Reading an antibody interface on a LytTR family transcriptional regulator

The most distinctive residue of this site is an arginine on a strand. A second arginine stands on a helix, and lysines add more positive charge. Around them lie tyrosines, a phenylalanine, a leucine and two glutamates, so the surface offers charge and nonpolar area together. The target is a bacterial transcriptional regulator of the LytTR family, whose namesake domain binds DNA. The binder is an antibody Fv, a heavy-chain and a light-chain variable domain. Every structure here was computed, and each verdict rests on how good the modelled interface looked; nothing was measured, and whether any design binds is unknown.

Target sequence: MKVAIQSVQDKAAERLVIECVAVTPTIERLRSYALTLDTTLTGNIGDRTYAFDLSDVSYFEAAGERVYAYARSHAYELKIRLYELENAFRDRHFVRCSKSFVINLLRLDCIRPALNGRFTAYMKSGEKIIISRQYVPAVKQVVLGGRQDGP
Starting heavy-chain and light-chain sequences: VH: QVQLVQSGGGVVQPRRSLRLSCAASGFTFSKYAMHWVRQAPGKGLEWVAVITFNGLRKYYADSVKGRFTVSRDNSKNTLYLQMNSLRAEDTSVYYCARLGDSYGGPGAYFDPLDTWGQGTLVTVSS VL: QPVLTQPPSASGSPGQRVTISCSGSSSNVDLDFVNWYQQLPGTAPKLLIYSANQRASGVPDRFSGSKSGTSASLAISGLQSEDEAVYYCAAADEDDAGTQVFGGGTKLTVL

The arginine on the strand is target Arg118, and the one on the helix is target Arg133. Numbering runs sequentially along each chain. Each round altered the template, meaning the best design so far. The starting design had no reliably modelled placement on the target, so its contacts cannot be described.

1. Round 1 put isoleucine in place of light-chain Leu31, in the first CDR loop, and aspartate in place of light-chain Glu94, in the third. Together the changes were predicted to be beneficial, and the result became the template. Asp94 now formed a salt bridge with target Arg118, while Ile31 held no lasting contact. Opposite charges suit each other here, but glutamate carried the same charge, so the benefit of the shorter acid is only an inference.

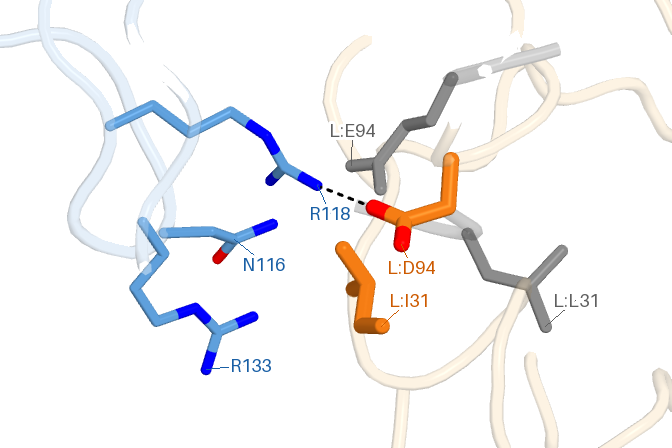
Aspartate in place of light-chain Glu94 and isoleucine in place of light-chain Leu31, near target Asn116, Arg118 and Arg133, with old side chains gray, new ones orange and target residues blue. Only one of the repeated predictions is pictured each time, with dashes for its possible hydrogen bonds; the text counts only contacts that most of the models share.

2. Round 2 put serine in place of heavy-chain Leu56, in the second CDR loop, and serine in place of heavy-chain Gly105, in the third. The pair was predicted to be strongly deleterious, so the template stayed. Leu56 had lain against target Tyr70, Ser73 and His74, whereas Gly105 had made no lasting contact. With both changes, the model no longer gave a dependable placement. Serine's small, polar side chain probably replaces leucine's nonpolar contact poorly, though the two changes were not separated.

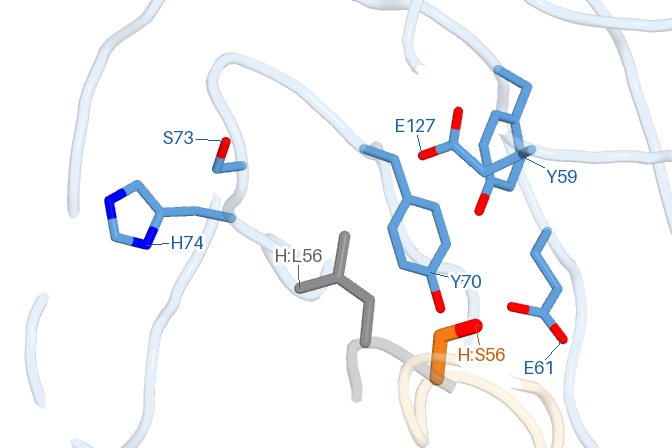
Serine in place of heavy-chain Leu56, with target Tyr70, Ser73 and His74 among the residues drawn.

3. Round 3 made three changes: glutamate in place of heavy-chain Phe53 and aspartate in place of heavy-chain Asn54, both in the second CDR loop, and isoleucine in place of light-chain Asp32, in the first. The set was predicted to be strongly deleterious and was dropped. In the template, Phe53 packed against target Gly126 and Glu127, Asn54 lightly met Glu127, and Asp32 lightly met target Asn116. The variant had no trustworthy placement. Two new acids close to Glu127 would be expected to repel it, but the share of each change is unknown.

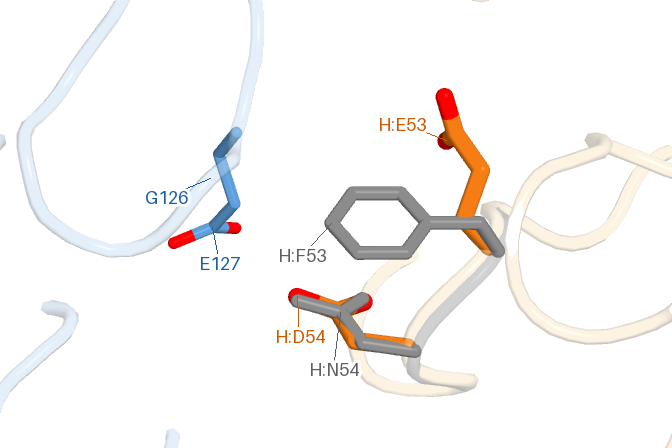
Glutamate in place of heavy-chain Phe53 and aspartate in place of heavy-chain Asn54, laid onto the earlier design's pose beside target Gly126 and Glu127.

4. Round 4 placed serine at heavy-chain Arg57, in the second CDR loop, and phenylalanine at heavy-chain Tyr103, in the third. This combination was predicted to be strongly deleterious; the template did not change. Arg57 had rested on target Tyr70 and Phe101, while Tyr103 had touched nothing consistently. Afterward the binder could not be placed with confidence. Serine is much shorter than arginine and uncharged, which may explain the loss if position 57 was responsible.

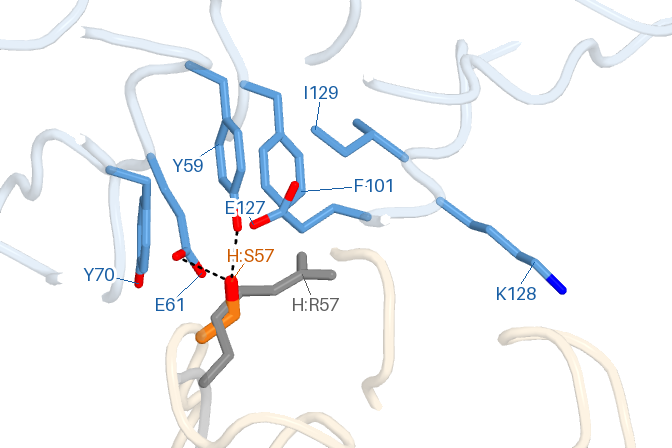
Serine in place of heavy-chain Arg57, with target Tyr70 and Phe101 among the residues drawn.

5. In round 5, proline took the place of heavy-chain Leu56 and asparagine the place of light-chain Asp95, in the third CDR loop. The two were predicted to be strongly deleterious, and neither was kept. Leu56 had covered target Tyr70, Ser73 and His74; Asp95 had sat against target Lys99. No dependable placement remained. Asparagine lacks the negative charge that suits a lysine, one plausible cause, but the proline could equally be to blame.

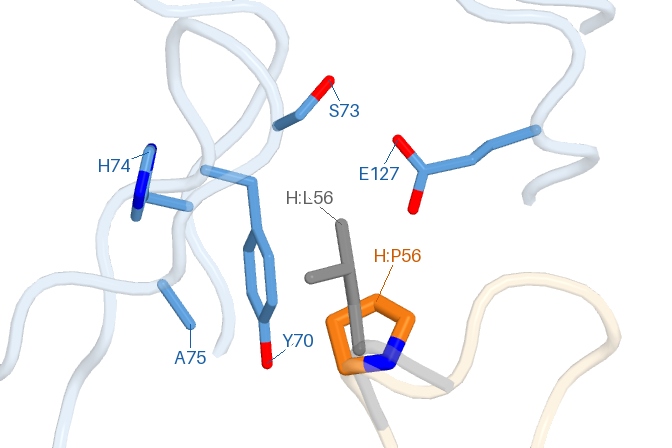
Proline in place of heavy-chain Leu56, laid onto the earlier design's pose near target Tyr70, Ser73 and His74.

6. Round 6 introduced valine in place of heavy-chain Arg57 and tyrosine in place of heavy-chain Gly105. Again the prediction was strongly deleterious, and the template stood. The old Arg57 lay along target Tyr70 and Phe101, and Gly105 had no lasting partner. The new model lacked a reliable placement. Valine is nonpolar but short and uncharged, so it probably cannot stand in for arginine; the bulky tyrosine at 105 remains a second suspect.

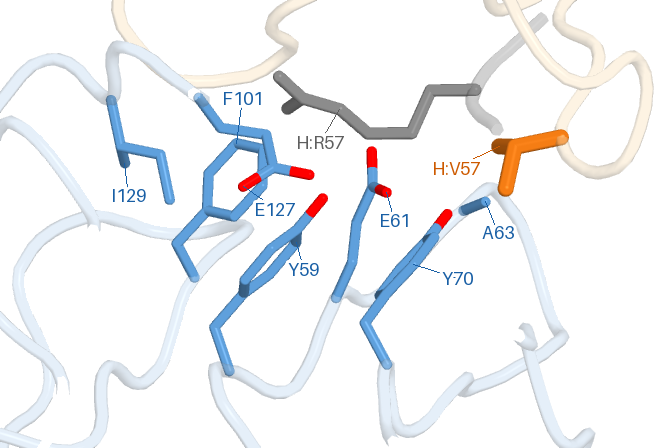
Valine in place of heavy-chain Arg57, with target Tyr70 and Phe101 among the residues drawn.

7. Round 7 brought threonine in place of heavy-chain Tyr32, in the first CDR loop, and glutamate in place of heavy-chain Leu99, in the third. These changes were predicted to be beneficial and were carried forward. Neither original residue had a lasting contact, and Thr32 gained none. Glu99 formed a salt bridge with target Lys128, as the pose shifted and heavy-chain Asp101 gave up its own salt bridge to that lysine. An acid suits Lys128, but this was an exchange of partners, so the contacts explain the gain only in part.

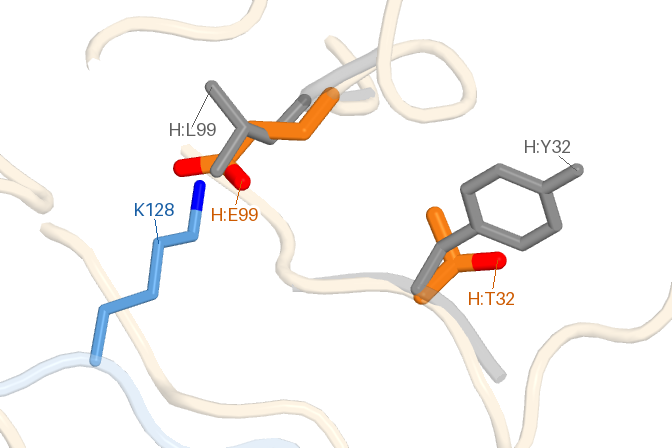
Glutamate in place of heavy-chain Leu99 and threonine in place of heavy-chain Tyr32, with the old binder laid onto the new pose near target Lys128.

8. Round 8 tried arginine in place of heavy-chain Tyr59, in the second CDR loop, and phenylalanine in place of light-chain Asp30, in the first. The pair was predicted to be deleterious, and the template was retained. Tyr59's hydrogen bond to target Glu61 became a salt bridge from Arg59, while light-chain position 30 moved from target Leu115 to Arg118. The pose shifted: heavy-chain Arg57 also paired with Glu61, losing its contacts with target Tyr59 and its salt bridge with Glu127. Two arginines sharing one glutamate may be a poor bargain, though the phenylalanine also removed an acid.

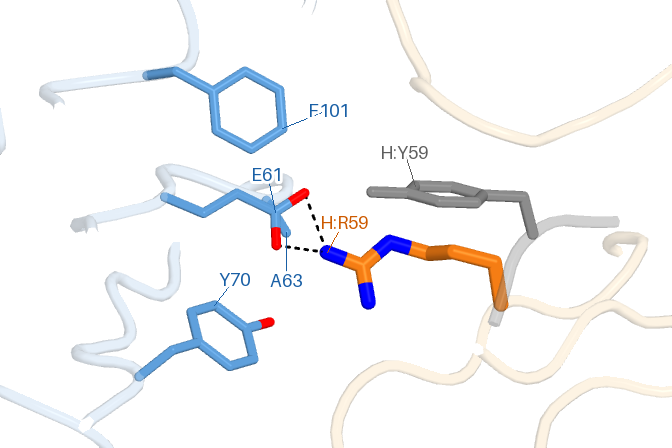
Arginine in place of heavy-chain Tyr59, with target Glu61, Tyr70 and Phe101 among the residues drawn.

9. Round 9 combined tryptophan in place of heavy-chain Ala108, in the third CDR loop, tryptophan in place of light-chain Ile31, and glutamine in place of light-chain Asp94. Together they were predicted to be deleterious, so none entered the template. Ala108's backbone hydrogen bond to target Tyr122 gave way to Trp108 packing on Phe101. Ile31's light contact with target Leu115 vanished. Asp94 had packed on Arg118 and bonded to it through its backbone; Gln94 kept only a faint contact. Light-chain Asp32 gained packing on Asn116 as the pose shifted. The bulk of the tryptophans probably forced some of this rearrangement.

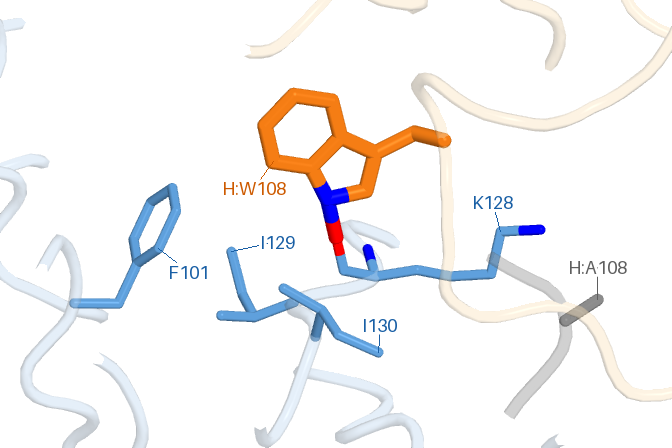
Tryptophan in place of heavy-chain Ala108, with the old binder laid onto the new pose near target Phe101, Lys128, Ile129 and Ile130.

10. Round 10 set leucine in place of heavy-chain Arg57, proline in place of heavy-chain Tyr59 and serine in place of heavy-chain Glu99. The trio was predicted to be strongly deleterious and went no further. Arg57 had hydrogen-bonded to target Tyr59 and the backbone of Lys128, packed on Tyr59 and Tyr70, and formed a salt bridge with Glu127. Heavy-chain Tyr59 had bonded to Glu61, and Glu99 had paired with Lys128. No secure placement survived. None of the replacements has a charged side chain, a likely handicap, but the damage cannot be divided among them.

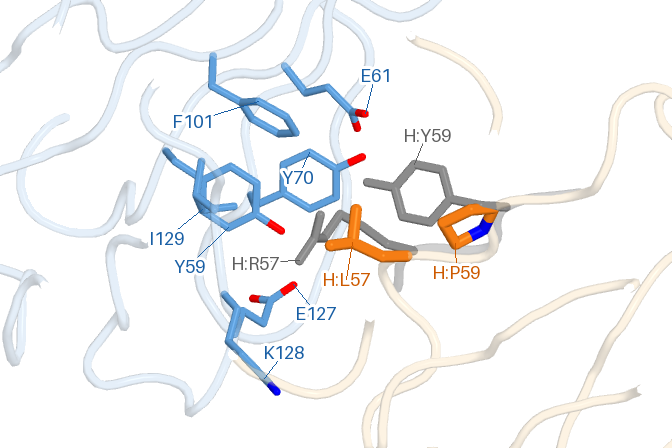
Leucine in place of heavy-chain Arg57 and proline in place of heavy-chain Tyr59, laid onto the earlier design's pose near target Tyr59, Glu61, Glu127 and Lys128.

11. Round 11 paired isoleucine in place of heavy-chain Leu56 with leucine in place of heavy-chain Arg57. The prediction was strongly deleterious, leaving the template as it was. Leu56 had packed on target Tyr70, Ser73 and His74, beside the many contacts of Arg57 described in round 10. The variant had no convincing placement. Isoleucine stays nonpolar and similar in size, so the lost arginine charge is the likelier cause, without being proven.

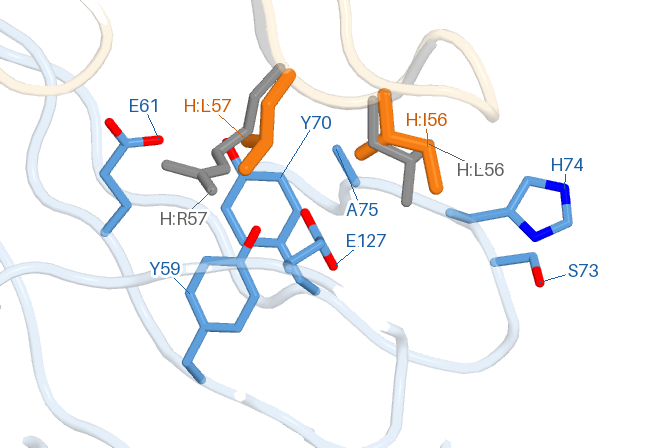
Leucine in place of heavy-chain Arg57 and isoleucine in place of heavy-chain Leu56, laid onto the earlier design's pose near target Tyr59, Tyr70, His74 and Glu127.

12. Round 12 put leucine in place of heavy-chain Pro106, in the third CDR loop, and threonine in place of light-chain Phe33, in the first. Both were kept, since the pair was predicted to be beneficial. Pro106 had lightly met target Arg112; Leu106 instead lightly met Pro113, Ala114 and Leu115. Phe33 had lacked a lasting contact, and Thr33 lightly met Leu115. With the shift in pose, heavy-chain Tyr59 packed on Glu61 and light-chain Asp32 on Asn116, while Arg57 lost its salt bridge with Glu127 and light-chain Asp94 its packing on Arg118. Leucine's nonpolar side chain plausibly suits its new neighbors.

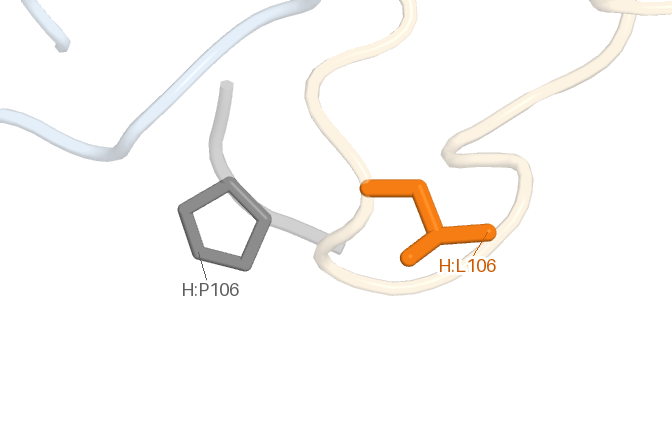
Leucine in place of heavy-chain Pro106, with the old binder laid onto the new pose and no target residue close enough to be drawn.

13. Round 13 made glycine replace heavy-chain Ser102, glutamine replace light-chain Asp30 and methionine replace light-chain Gln100, the first and last in third CDR loops. The set was predicted to be beneficial and became the template. Asp30 had hydrogen-bonded to target Asn116 and formed a salt bridge with Arg118; Gln30 kept a hydrogen bond to Arg118. Positions 102 and 100 lacked lasting contacts before and after. Since a salt bridge was lost, the contacts do not explain the gain.

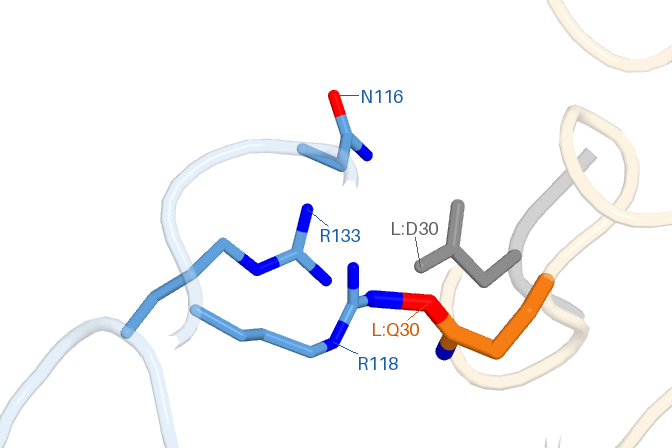
Glutamine in place of light-chain Asp30, near target Asn116, Arg118 and Arg133.

14. Round 14 put isoleucine in place of heavy-chain Ala108 and aspartate in place of light-chain Asn28, in the first CDR loop. The two were predicted to be beneficial and were carried forward. Neither position had a lasting contact before or after. Elsewhere, the backbone of heavy-chain Gly105 gained a hydrogen bond to target Thr120, and Leu106 packed on Arg118. How the changes brought this about is not evident from the contacts.

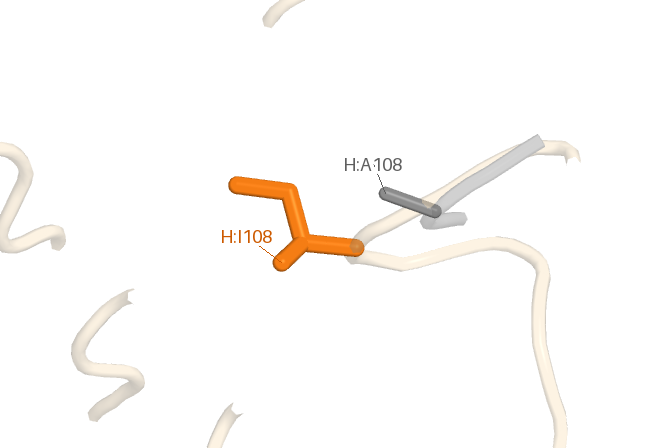
Isoleucine in place of heavy-chain Ala108, with no target residue close enough to be drawn.

The design from round 14 was the overall best, predicted to be far better than the start, with a confidently modelled interface.

Final heavy-chain and light-chain sequences: VH: QVQLVQSGGGVVQPRRSLRLSCAASGFTFSKTAMHWVRQAPGKGLEWVAVITFNGLRKYYADSVKGRFTVSRDNSKNTLYLQMNSLRAEDTSVYYCAREGDGYGGLGIYFDPLDTWGQGTLVTVSS VL: QPVLTQPPSASGSPGQRVTISCSGSSSDVQIDTVNWYQQLPGTAPKLLIYSANQRASGVPDRFSGSKSGTSASLAISGLQSEDEAVYYCAAADDDDAGTMVFGGGTKLTVL

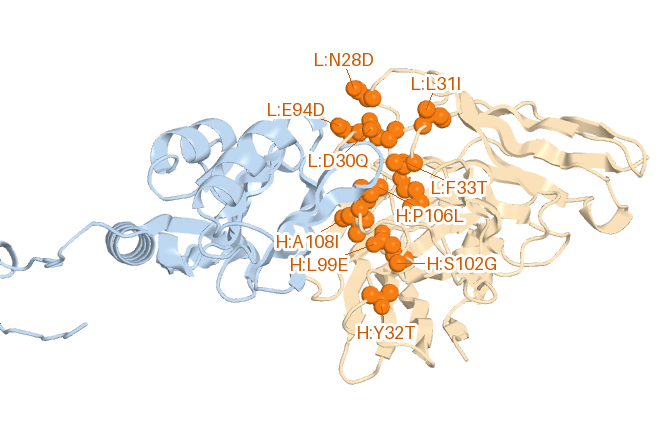
The whole final complex, with the target pale blue, the binder pale orange and the side chains that differ from the start shown as orange spheres.

What this target wants, as far as the predictions favor anything, is a nonpolar and arginine-bearing heavy-chain second CDR loop beside an acidic light chain. Heavy-chain Phe53 packs on target Gly126 and Glu127, where added acids look unwise. Leu56 covers Tyr70, Ser73 and His74; serine, proline and isoleucine there all appeared in failed combinations, so leucine is the safe choice. Arg57 reaches Tyr59, Tyr70, Phe101 and the backbone of Lys128. Serine, valine and leucine all fared badly there, always alongside another change, which favors keeping the arginine. Heavy-chain Tyr59 serves Glu61, and neither arginine nor proline was part of an improvement.

In the heavy-chain third loop, leucine at 106 suits Ala114, Leu115 and Arg118, and an acid is well placed to meet Lys128, a role held by Asp111 in the final model. On the light chain, Asp32 and Asp95 pair with Arg118 and Arg133, Asp94 with Lys99, and Asp96 bonds to Ser98 and Ser100. Acids are favored here, although glutamine at position 30 was tolerated in a winning set. Avoid stripping charge from these aspartates, placing acids near Glu127, or adding tryptophan bulk at heavy-chain 108 or light-chain 31. Because changes always came in groups, each lesson remains a prediction to test one position at a time.